The target is a KTSC domain-containing protein from Aphanizomenonaceae, possibly a single domain of it.

Target sequence: MQLIGYDADSQILQVEFQSGEVYQYFDVEAETWEDFHSADSIGEFSNQQIKGNYECDCIDNIYDEDY

Starting nanobody, numbered sequentially along the chain: QVQLVESGGGLVQAGGSLRLSCAASGRTSRVYRYGWFRQAQGKEREFVATIYVRRGRTYYTNSVKGRFTISRDDATNTVYLQMNSLKPEDTAIYYCAAAGLENLYDFGPYGGYAYWGQGTQVTVSS

In silico complex, binder last:
């Protein structure tokens, strides 16, 4: 299951991918969030409308083992 | 498992400058964001600034924008707050904080901080 969340005050979109990677995308407009969480395919929307269109940061991978 | 120790606080005249330091130690590899907060007497703790570890993106509260600068030295794992043009209103206890994935759903710049230092007092006299 791919988890997504949005903080309207900071305009940060957070996406947890099935790979376990967690990304934060910055300056994402509320209209884009509405389209994203309503999309028929979250994965397709992410690939076409989110990735490469917003500054982002990979903040962790939930499947990484402890060091 | 993350320890944060602030230093650099003190008494300064209005218009002056101070640089706060926050030494981070322990299991810091999963920390993706550090922040500074402050609490004036009789008020709730408020957000001041945050910095992302990997790419250095920053956020500031409006009242300090243009006067304060958050930065980080990766080699020493130390977070700084350079405070210029200080005003009496900046008087507070300043806290360093660190965020990892422990509070994944509280991810705005103001939230998700699981680790806190003991604080350092900054007093700005007029």
């Amino acid at each position: 299951m791919q988890l997504i969340g949005y903080d309207a005050d900071s305009q940060i979109l957070q996406v947890e991918f099935q790979s376990g990677e967690v990304y934060q995308y910055f300056d994402v407009e509320a209209e884009t969030w509405e389209d994203f969480h309503s999309a028929d395919s979250i994965g397709e929307f992410s690939n076409q409308q989110i990735k490469g269109n917003y500054e982002c940061d990979c903040i962790d991978n939930i499947y990484d083992e402890d060091y | 498992q993350v320890q944060l120790v602030e230093s650099g606080g003190g008494l300064v005249q209005a218009g002056g400058s101070l640089r706060l330091s926050c030494a981070a130690s322990g299991r810091t590899s999963r920390v993706y964001r550090y922040g500074w907060f402050r609490q004036a007497q009789g008020k709730e703790r408020e957000f001041v600034a945050t910095i992302y570890v990997r790419r250095g993106r920053t956020y500031y509260t409006n009242s300090v924008k243009g006067r304060f600068t958050i930065s980080r030295d990766d080699a020493t794992n130390t977070v700084y707050l350079q405070m210029n043009s200080l005003k009496p209103e900046d008087t507070a206890i300043y806290y360093c904080a660190a965020a990892g994935l422990e509070n994944l759903y509280d991810f705005g710049p103001y939230g998700g901080y699981a680790y806190w230092g003991q604080g350092t007092q900054v007093t700005v006299s007029s």

All structures and binding effects described here are computed estimates that no experiment has tested.

The starting nanobody serves as the first reference. Its Tyr52, in CDR2, hydrogen-bonds to target Gln24 and rests against Gln24 and Phe26. What does the substitution Y52H do?

Prediction: The mutant is predicted to bind more weakly, and its placement on the target is uncertain. Histidine is shorter than tyrosine, so it may be unable to reach Gln24 while covering Phe26.

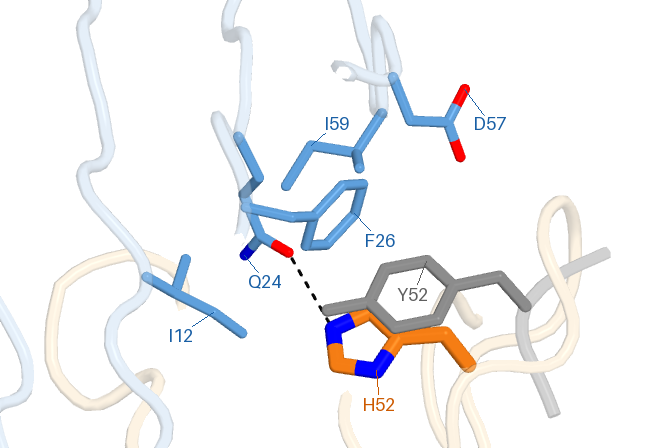
Y52H beside target Gln24 and Phe26, with the old side chain gray, the new one orange and target residues blue. Only one of the repeated predictions is pictured each time, with dashes for its possible hydrogen bonds; the discussion ignores those that don't recur across predictions.

Arg57, also in CDR2, lies against target Phe26 and forms salt bridges with Asp27 and Glu55. How does R57P fare?

Prediction: A large predicted loss, with no dependable model of the complex. Proline has neither the charge nor the reach to pair with these acidic residues, and it may also distort the backbone.

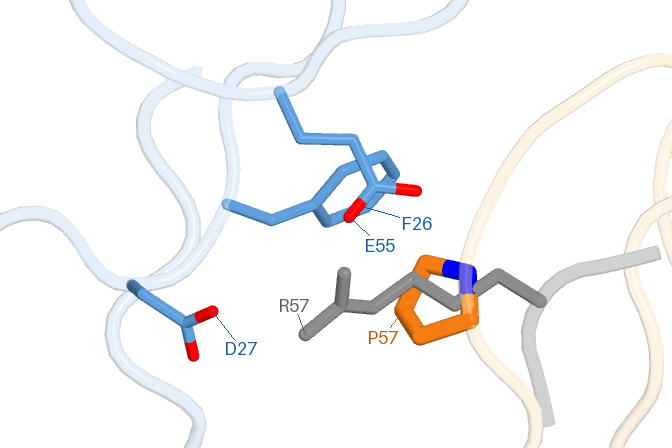
R57P, overlaid on the reference pose, with target Phe26, Asp27 and Glu55.

Y52F keeps the nanobody's ring that touches target Gln24 and Phe26 but removes its hydroxyl. What is the effect?

Prediction: The predicted effect is negative, and the mutant's binding mode is unresolved. Since only the hydroxyl is missing, its hydrogen bond to Gln24 probably matters.

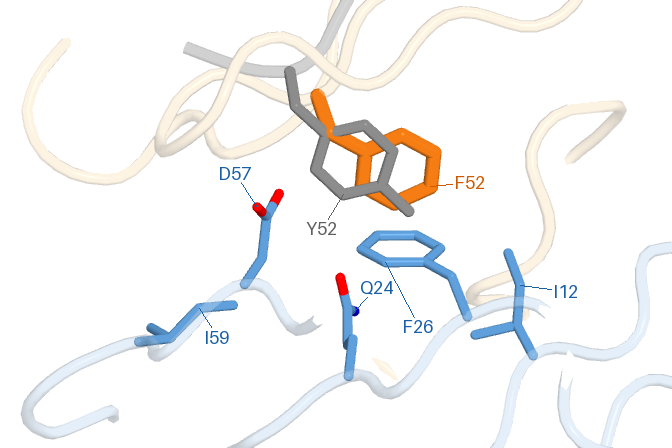
Y52F with target Gln24, Phe26 and neighboring residues.

In CDR3, Phe107 covers target Gly5, Tyr6, Asp7, Ile12 and Gln14. What happens with the polar substitution F107Q?

Prediction: Predicted affinity decreases sharply, and no reliable arrangement emerges. Having no side chain, Gly5 likely leaves a shallow hollow beside Ile12 that suits a flat, nonpolar ring better than a flexible amide.

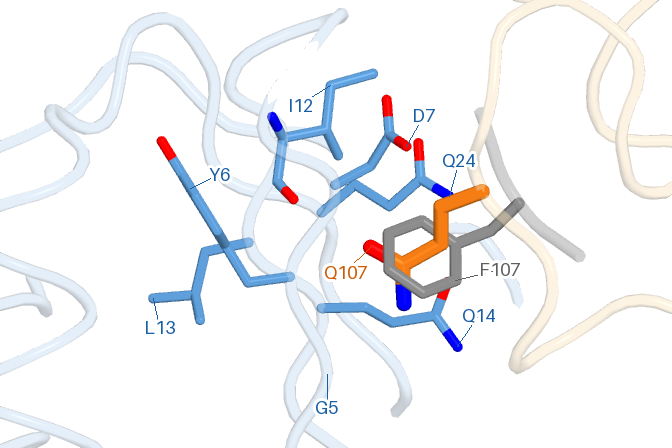
F107Q with target Gly5, Tyr6, Asp7, Ile12 and Gln14.

Further along CDR3, Pro109 touches target Ser10 and Ile12. How does P109I affect binding?

Prediction: The substitution is predicted to be beneficial, and the mutant becomes the reference. Ile109 stays against Ser10 and adds a backbone hydrogen bond to it, although neither this position nor the nanobody's Tyr59 now packs against Ile12. Proline lacks a backbone NH, so restoring that donor may account for the gain.

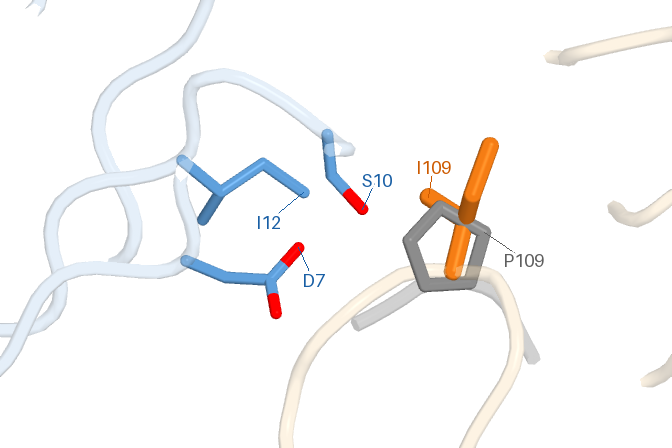
P109I with target Asp7, Ser10 and Ile12.

In this reference, Arg54 of CDR2 hydrogen-bonds to target Tyr67. What follows from R54P?

Prediction: The mutant is predicted to bind much more weakly, and its position cannot be modeled with confidence. Proline removes a long, positive hydrogen-bond donor from an acidic neighborhood and may strain the loop as well.

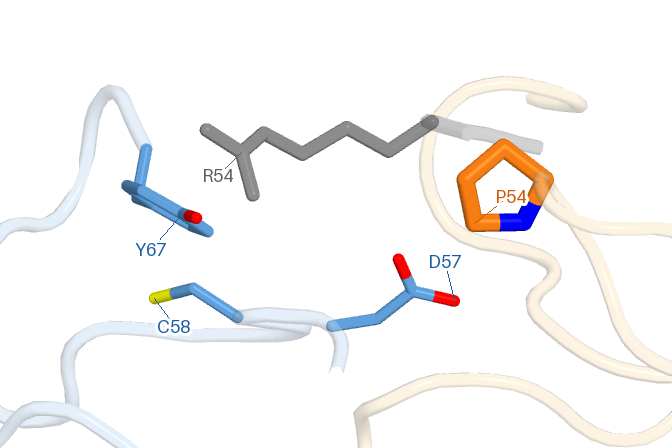
R54P with target Asp57, Cys58 and Tyr67.

The nanobody's Tyr59, in CDR2, only grazes target Ile12 and Phe26. What does removing its hydroxyl with Y59F do?

Prediction: The substitution is predicted to be neutral, so the reference stays. Phe59 settles against Phe26, while the nanobody's Tyr52 and Arg55 gain contacts with target Asp57, and Arg57 packs against Glu55. The hydroxyl appears dispensable, and the added contacts bring no clear benefit.

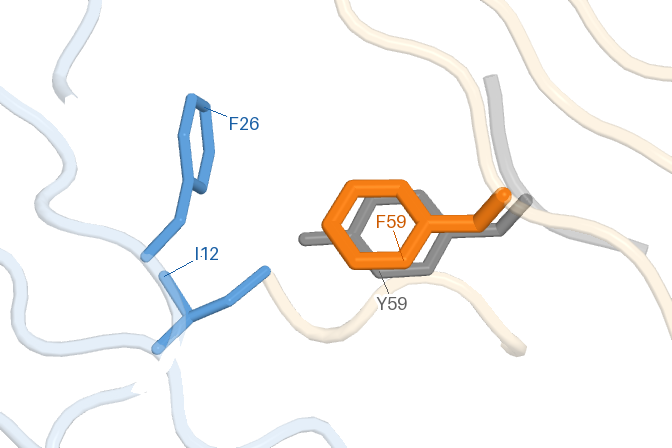
Y59F with target Ile12 and Phe26.

Leu101 in CDR3 leans on target Asp60. How does the larger side chain of L101Y fare?

Prediction: Predicted affinity is essentially unchanged, and leucine is retained. Tyr101 lies against Ile59 and Asp60 and hydrogen-bonds to the Ile59 backbone, but the nanobody's Leu104 loses touch with target Val22. These changes may cancel out.

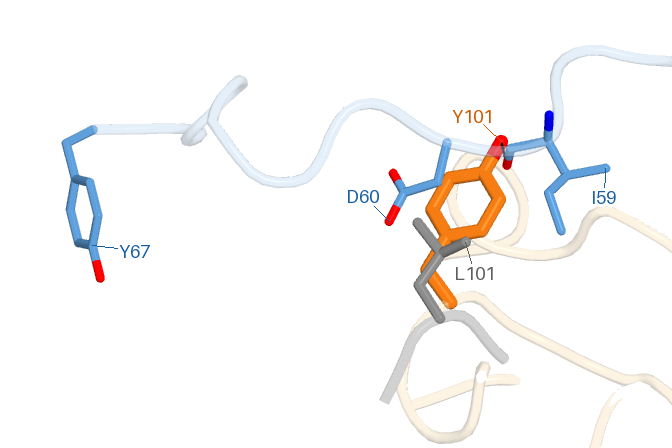
L101Y with target Ile59, Asp60 and Tyr67.

F107W enlarges the CDR3 ring that sits on target Gly5, Tyr6, Asp7, Ile12 and Gln14. What is the result?

Prediction: A predicted loss. Trp107 keeps those partners and reaches Leu13, and the nanobody's Arg30 gains contacts with Asp60, including a salt bridge, and with Tyr67. However, Leu104 leaves target Val22, and Ile109 loses its hydrogen bond to Ser10. The bulkier ring may displace the rest of CDR3, which suggests that phenylalanine is already about the size this site accepts.

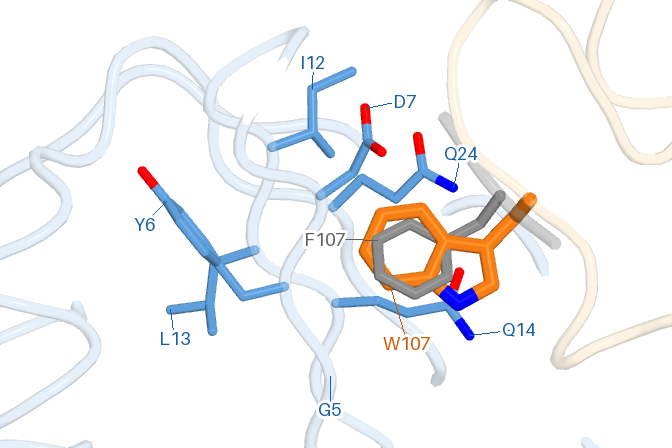
F107W with target Gly5, Tyr6, Asp7, Ile12, Leu13 and Gln14.

Back in CDR2, what if R54W puts an aromatic side chain in place of the arginine that hydrogen-bonds to target Tyr67?

Prediction: The substitution is predicted to be deleterious. Trp54 rests on target Asp57, which also gains contacts with the nanobody's Tyr52 and Arg55, but the bond to Tyr67 is gone. Together with R54P, this suggests that the acidic end of the target prefers a flexible, positive donor here.

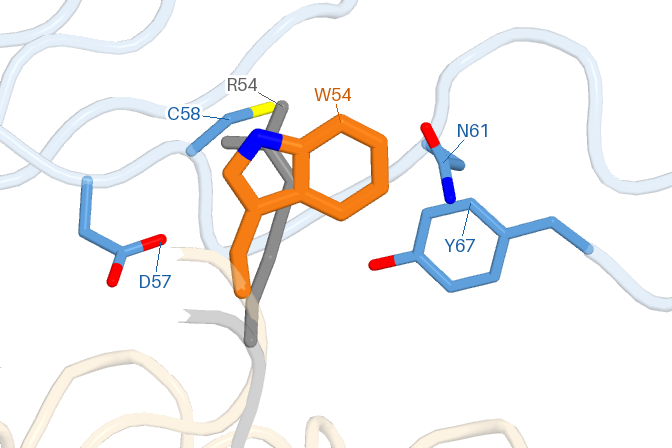
R54W with target Asp57, Cys58, Asn61 and Tyr67.

Ser29 in CDR1 makes only glancing contact with target Tyr67. What does adding a methyl group through S29T do?

Prediction: Predicted affinity increases, and this mutant, which also carries P109I, becomes the reference. Thr29 has no persistent contact with the target, so the contacts do not explain the gain. An effect on the shape of CDR1 is one possibility.

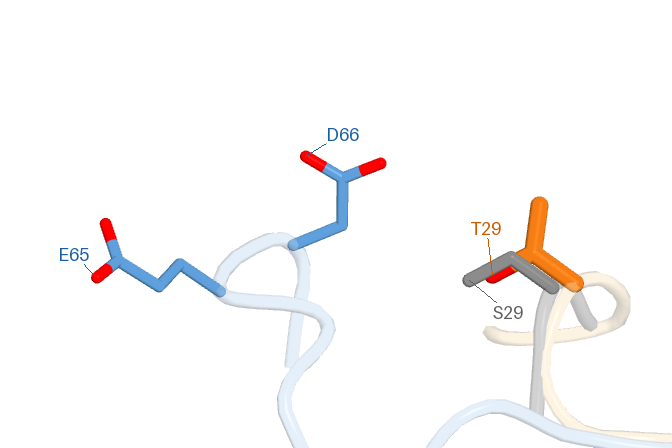
S29T with target Glu65 and Asp66.

Also in CDR1, Tyr32 lies against target Ile59. How does Y32I, which replaces the ring with a branched aliphatic group, affect binding?

Prediction: The predicted effect is strongly negative, and the model gives no trustworthy placement. Hydrophobic character alone seems insufficient. Isoleucine may be too short to cover Ile59, and it cannot make the hydrogen bond to Gln24 that Tyr32 forms in the starting design.

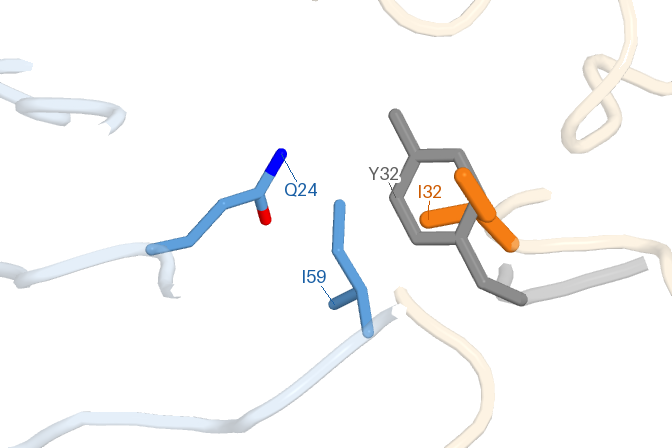
Y32I with target Gln24 and Ile59.

With Thr29 and Ile109 in place, the nanobody's Tyr52 hydrogen-bonds to target Gln24 and touches Gln24, Phe26 and Ile59. What does Y52F do in this setting?

Prediction: A large predicted loss. Phe52 keeps Phe26 but now touches Ile12 instead of Gln24 and Ile59. The nanobody's Tyr59 meets target Ser10, and Ile109 loses its hydrogen bond to that residue. The hydroxyl probably helps hold the ring in position, consistent with both earlier losses at this site.

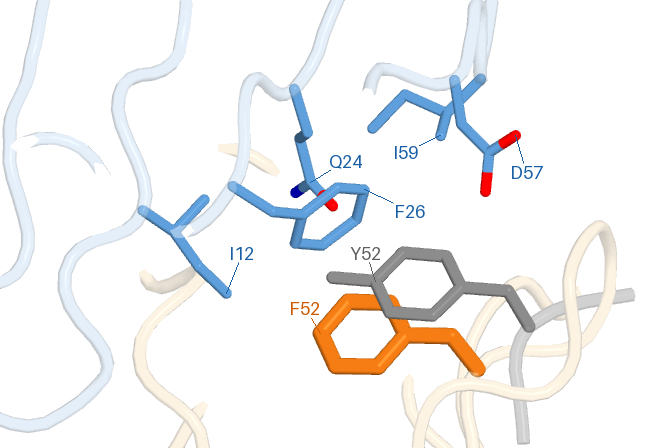
Y52F with target Ile12, Gln24, Phe26 and Ile59.

Leu104 in CDR3 touches target Val22 and Ile59, and its backbone hydrogen-bonds to Gln14. How does L104F fare?

Prediction: The mutant is predicted to bind more tightly and becomes the reference. Phe104 keeps the backbone bond and now spreads over Leu3, Ile4, Gln14, Val15 and Glu16. Elsewhere, the nanobody's Tyr32 hydrogen-bonds to target Gln24, and Arg30 engages Asp60 and the Asp64 backbone, while Leu101 leaves Asp60. The broad ring likely covers the exposed face of these strands more fully than leucine can.

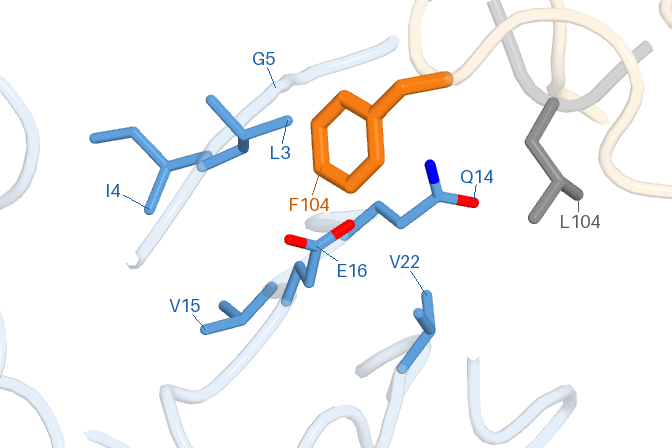
L104F with target Leu3, Ile4, Gln14, Val15, Glu16 and Val22.

Gly108 in CDR3 just brushes target Asp7, Ser10 and Ile12. What happens when G108Y adds a large side chain there?

Prediction: Predicted affinity falls steeply, and the mutant has no well-defined position on the target. There may be no room for a ring, or the loop may need a backbone conformation that glycine adopts most easily.

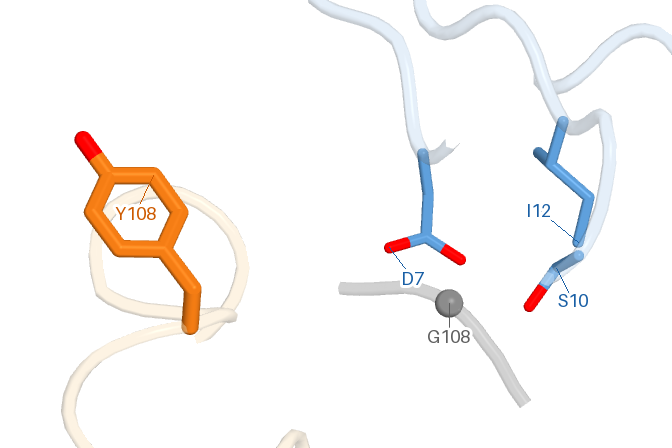
G108Y, overlaid on the reference pose, with target Asp7, Ser10 and Ile12.

The nanobody's Phe104 covers target Leu3, Ile4, Gln14, Val15 and Glu16, with a backbone hydrogen bond to Gln14. What does removing its side chain with F104G do?

Prediction: The substitution is predicted to be strongly deleterious. Gly104 keeps no lasting contact, not even the backbone bond. New contacts from the nanobody's Arg55 to target Asp57 and from Leu101 to Asp60 do not compensate. The order of phenylalanine, then leucine, then glycine suggests that a large nonpolar side chain anchors this part of the loop.

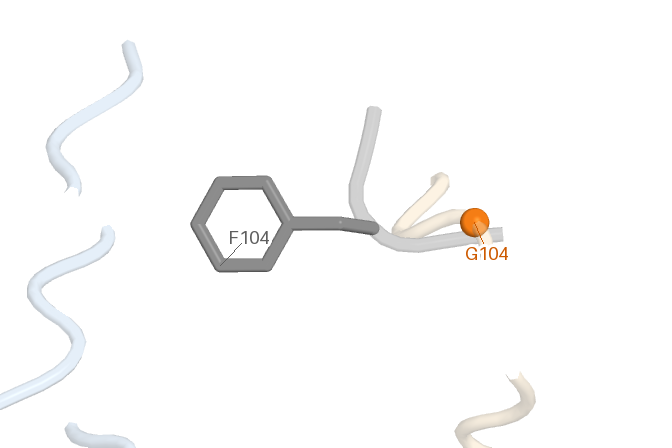
F104G, with the reference nanobody overlaid on the mutant's pose and no target residue near enough to be drawn.

The best design carries S29T, L104F and P109I. It is predicted to bind much more tightly than the starting nanobody, and its interface is modeled with confidence.

Final sequence: QVQLVESGGGLVQAGGSLRLSCAASGRTTRVYRYGWFRQAQGKEREFVATIYVRRGRTYYTNSVKGRFTISRDDATNTVYLQMNSLKPEDTAIYYCAAAGLENFYDFGIYGGYAYWGQGTQVTVSS

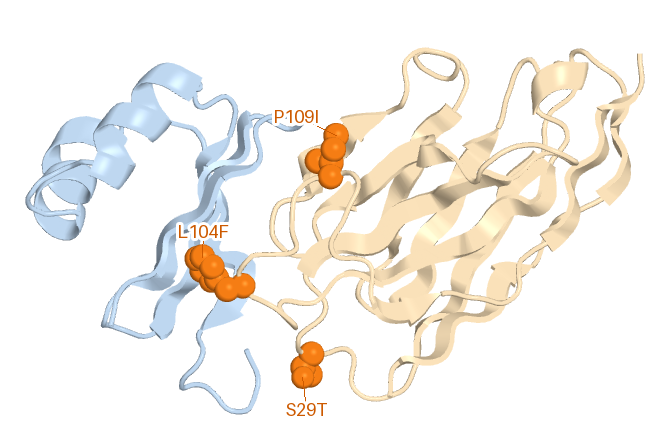
The final complex, with the target pale blue, the nanobody pale orange and the side chains that differ from the start as orange spheres.

The predictions favor a binder that lays aromatic rings across the target's strands. In CDR3, that means phenylalanine at 104, over target Leu3, Ile4 and Gln14 to Glu16, and at 107, over Gly5 and Ile12. Tyrosines at binder positions 32 and 52 cover target Ile59 and hydrogen-bond to Gln24, with Tyr52 also resting on Phe26.

Around these rings, the models favor positive, hydrogen-bonding side chains facing the target's acidic surface. Arg57 pairs with target Asp27 and Glu55, and Arg54 bonds to the Cys58 backbone in the final design. Arg30, paired with Asp60, and Arg55, bonded to the Cys56 backbone, fit this pattern but are not varied. Isoleucine is preferred to proline at binder position 109, and threonine to serine at 29, while 59 and 101 tolerate the aromatic substitutions tried.

The predictions disfavor proline in place of the binder's Arg54 or Arg57, tryptophan at 54 or 107, and a bulky residue at Gly108. They also argue against removing the Tyr52 hydroxyl or giving up the rings at 32, 104 and 107.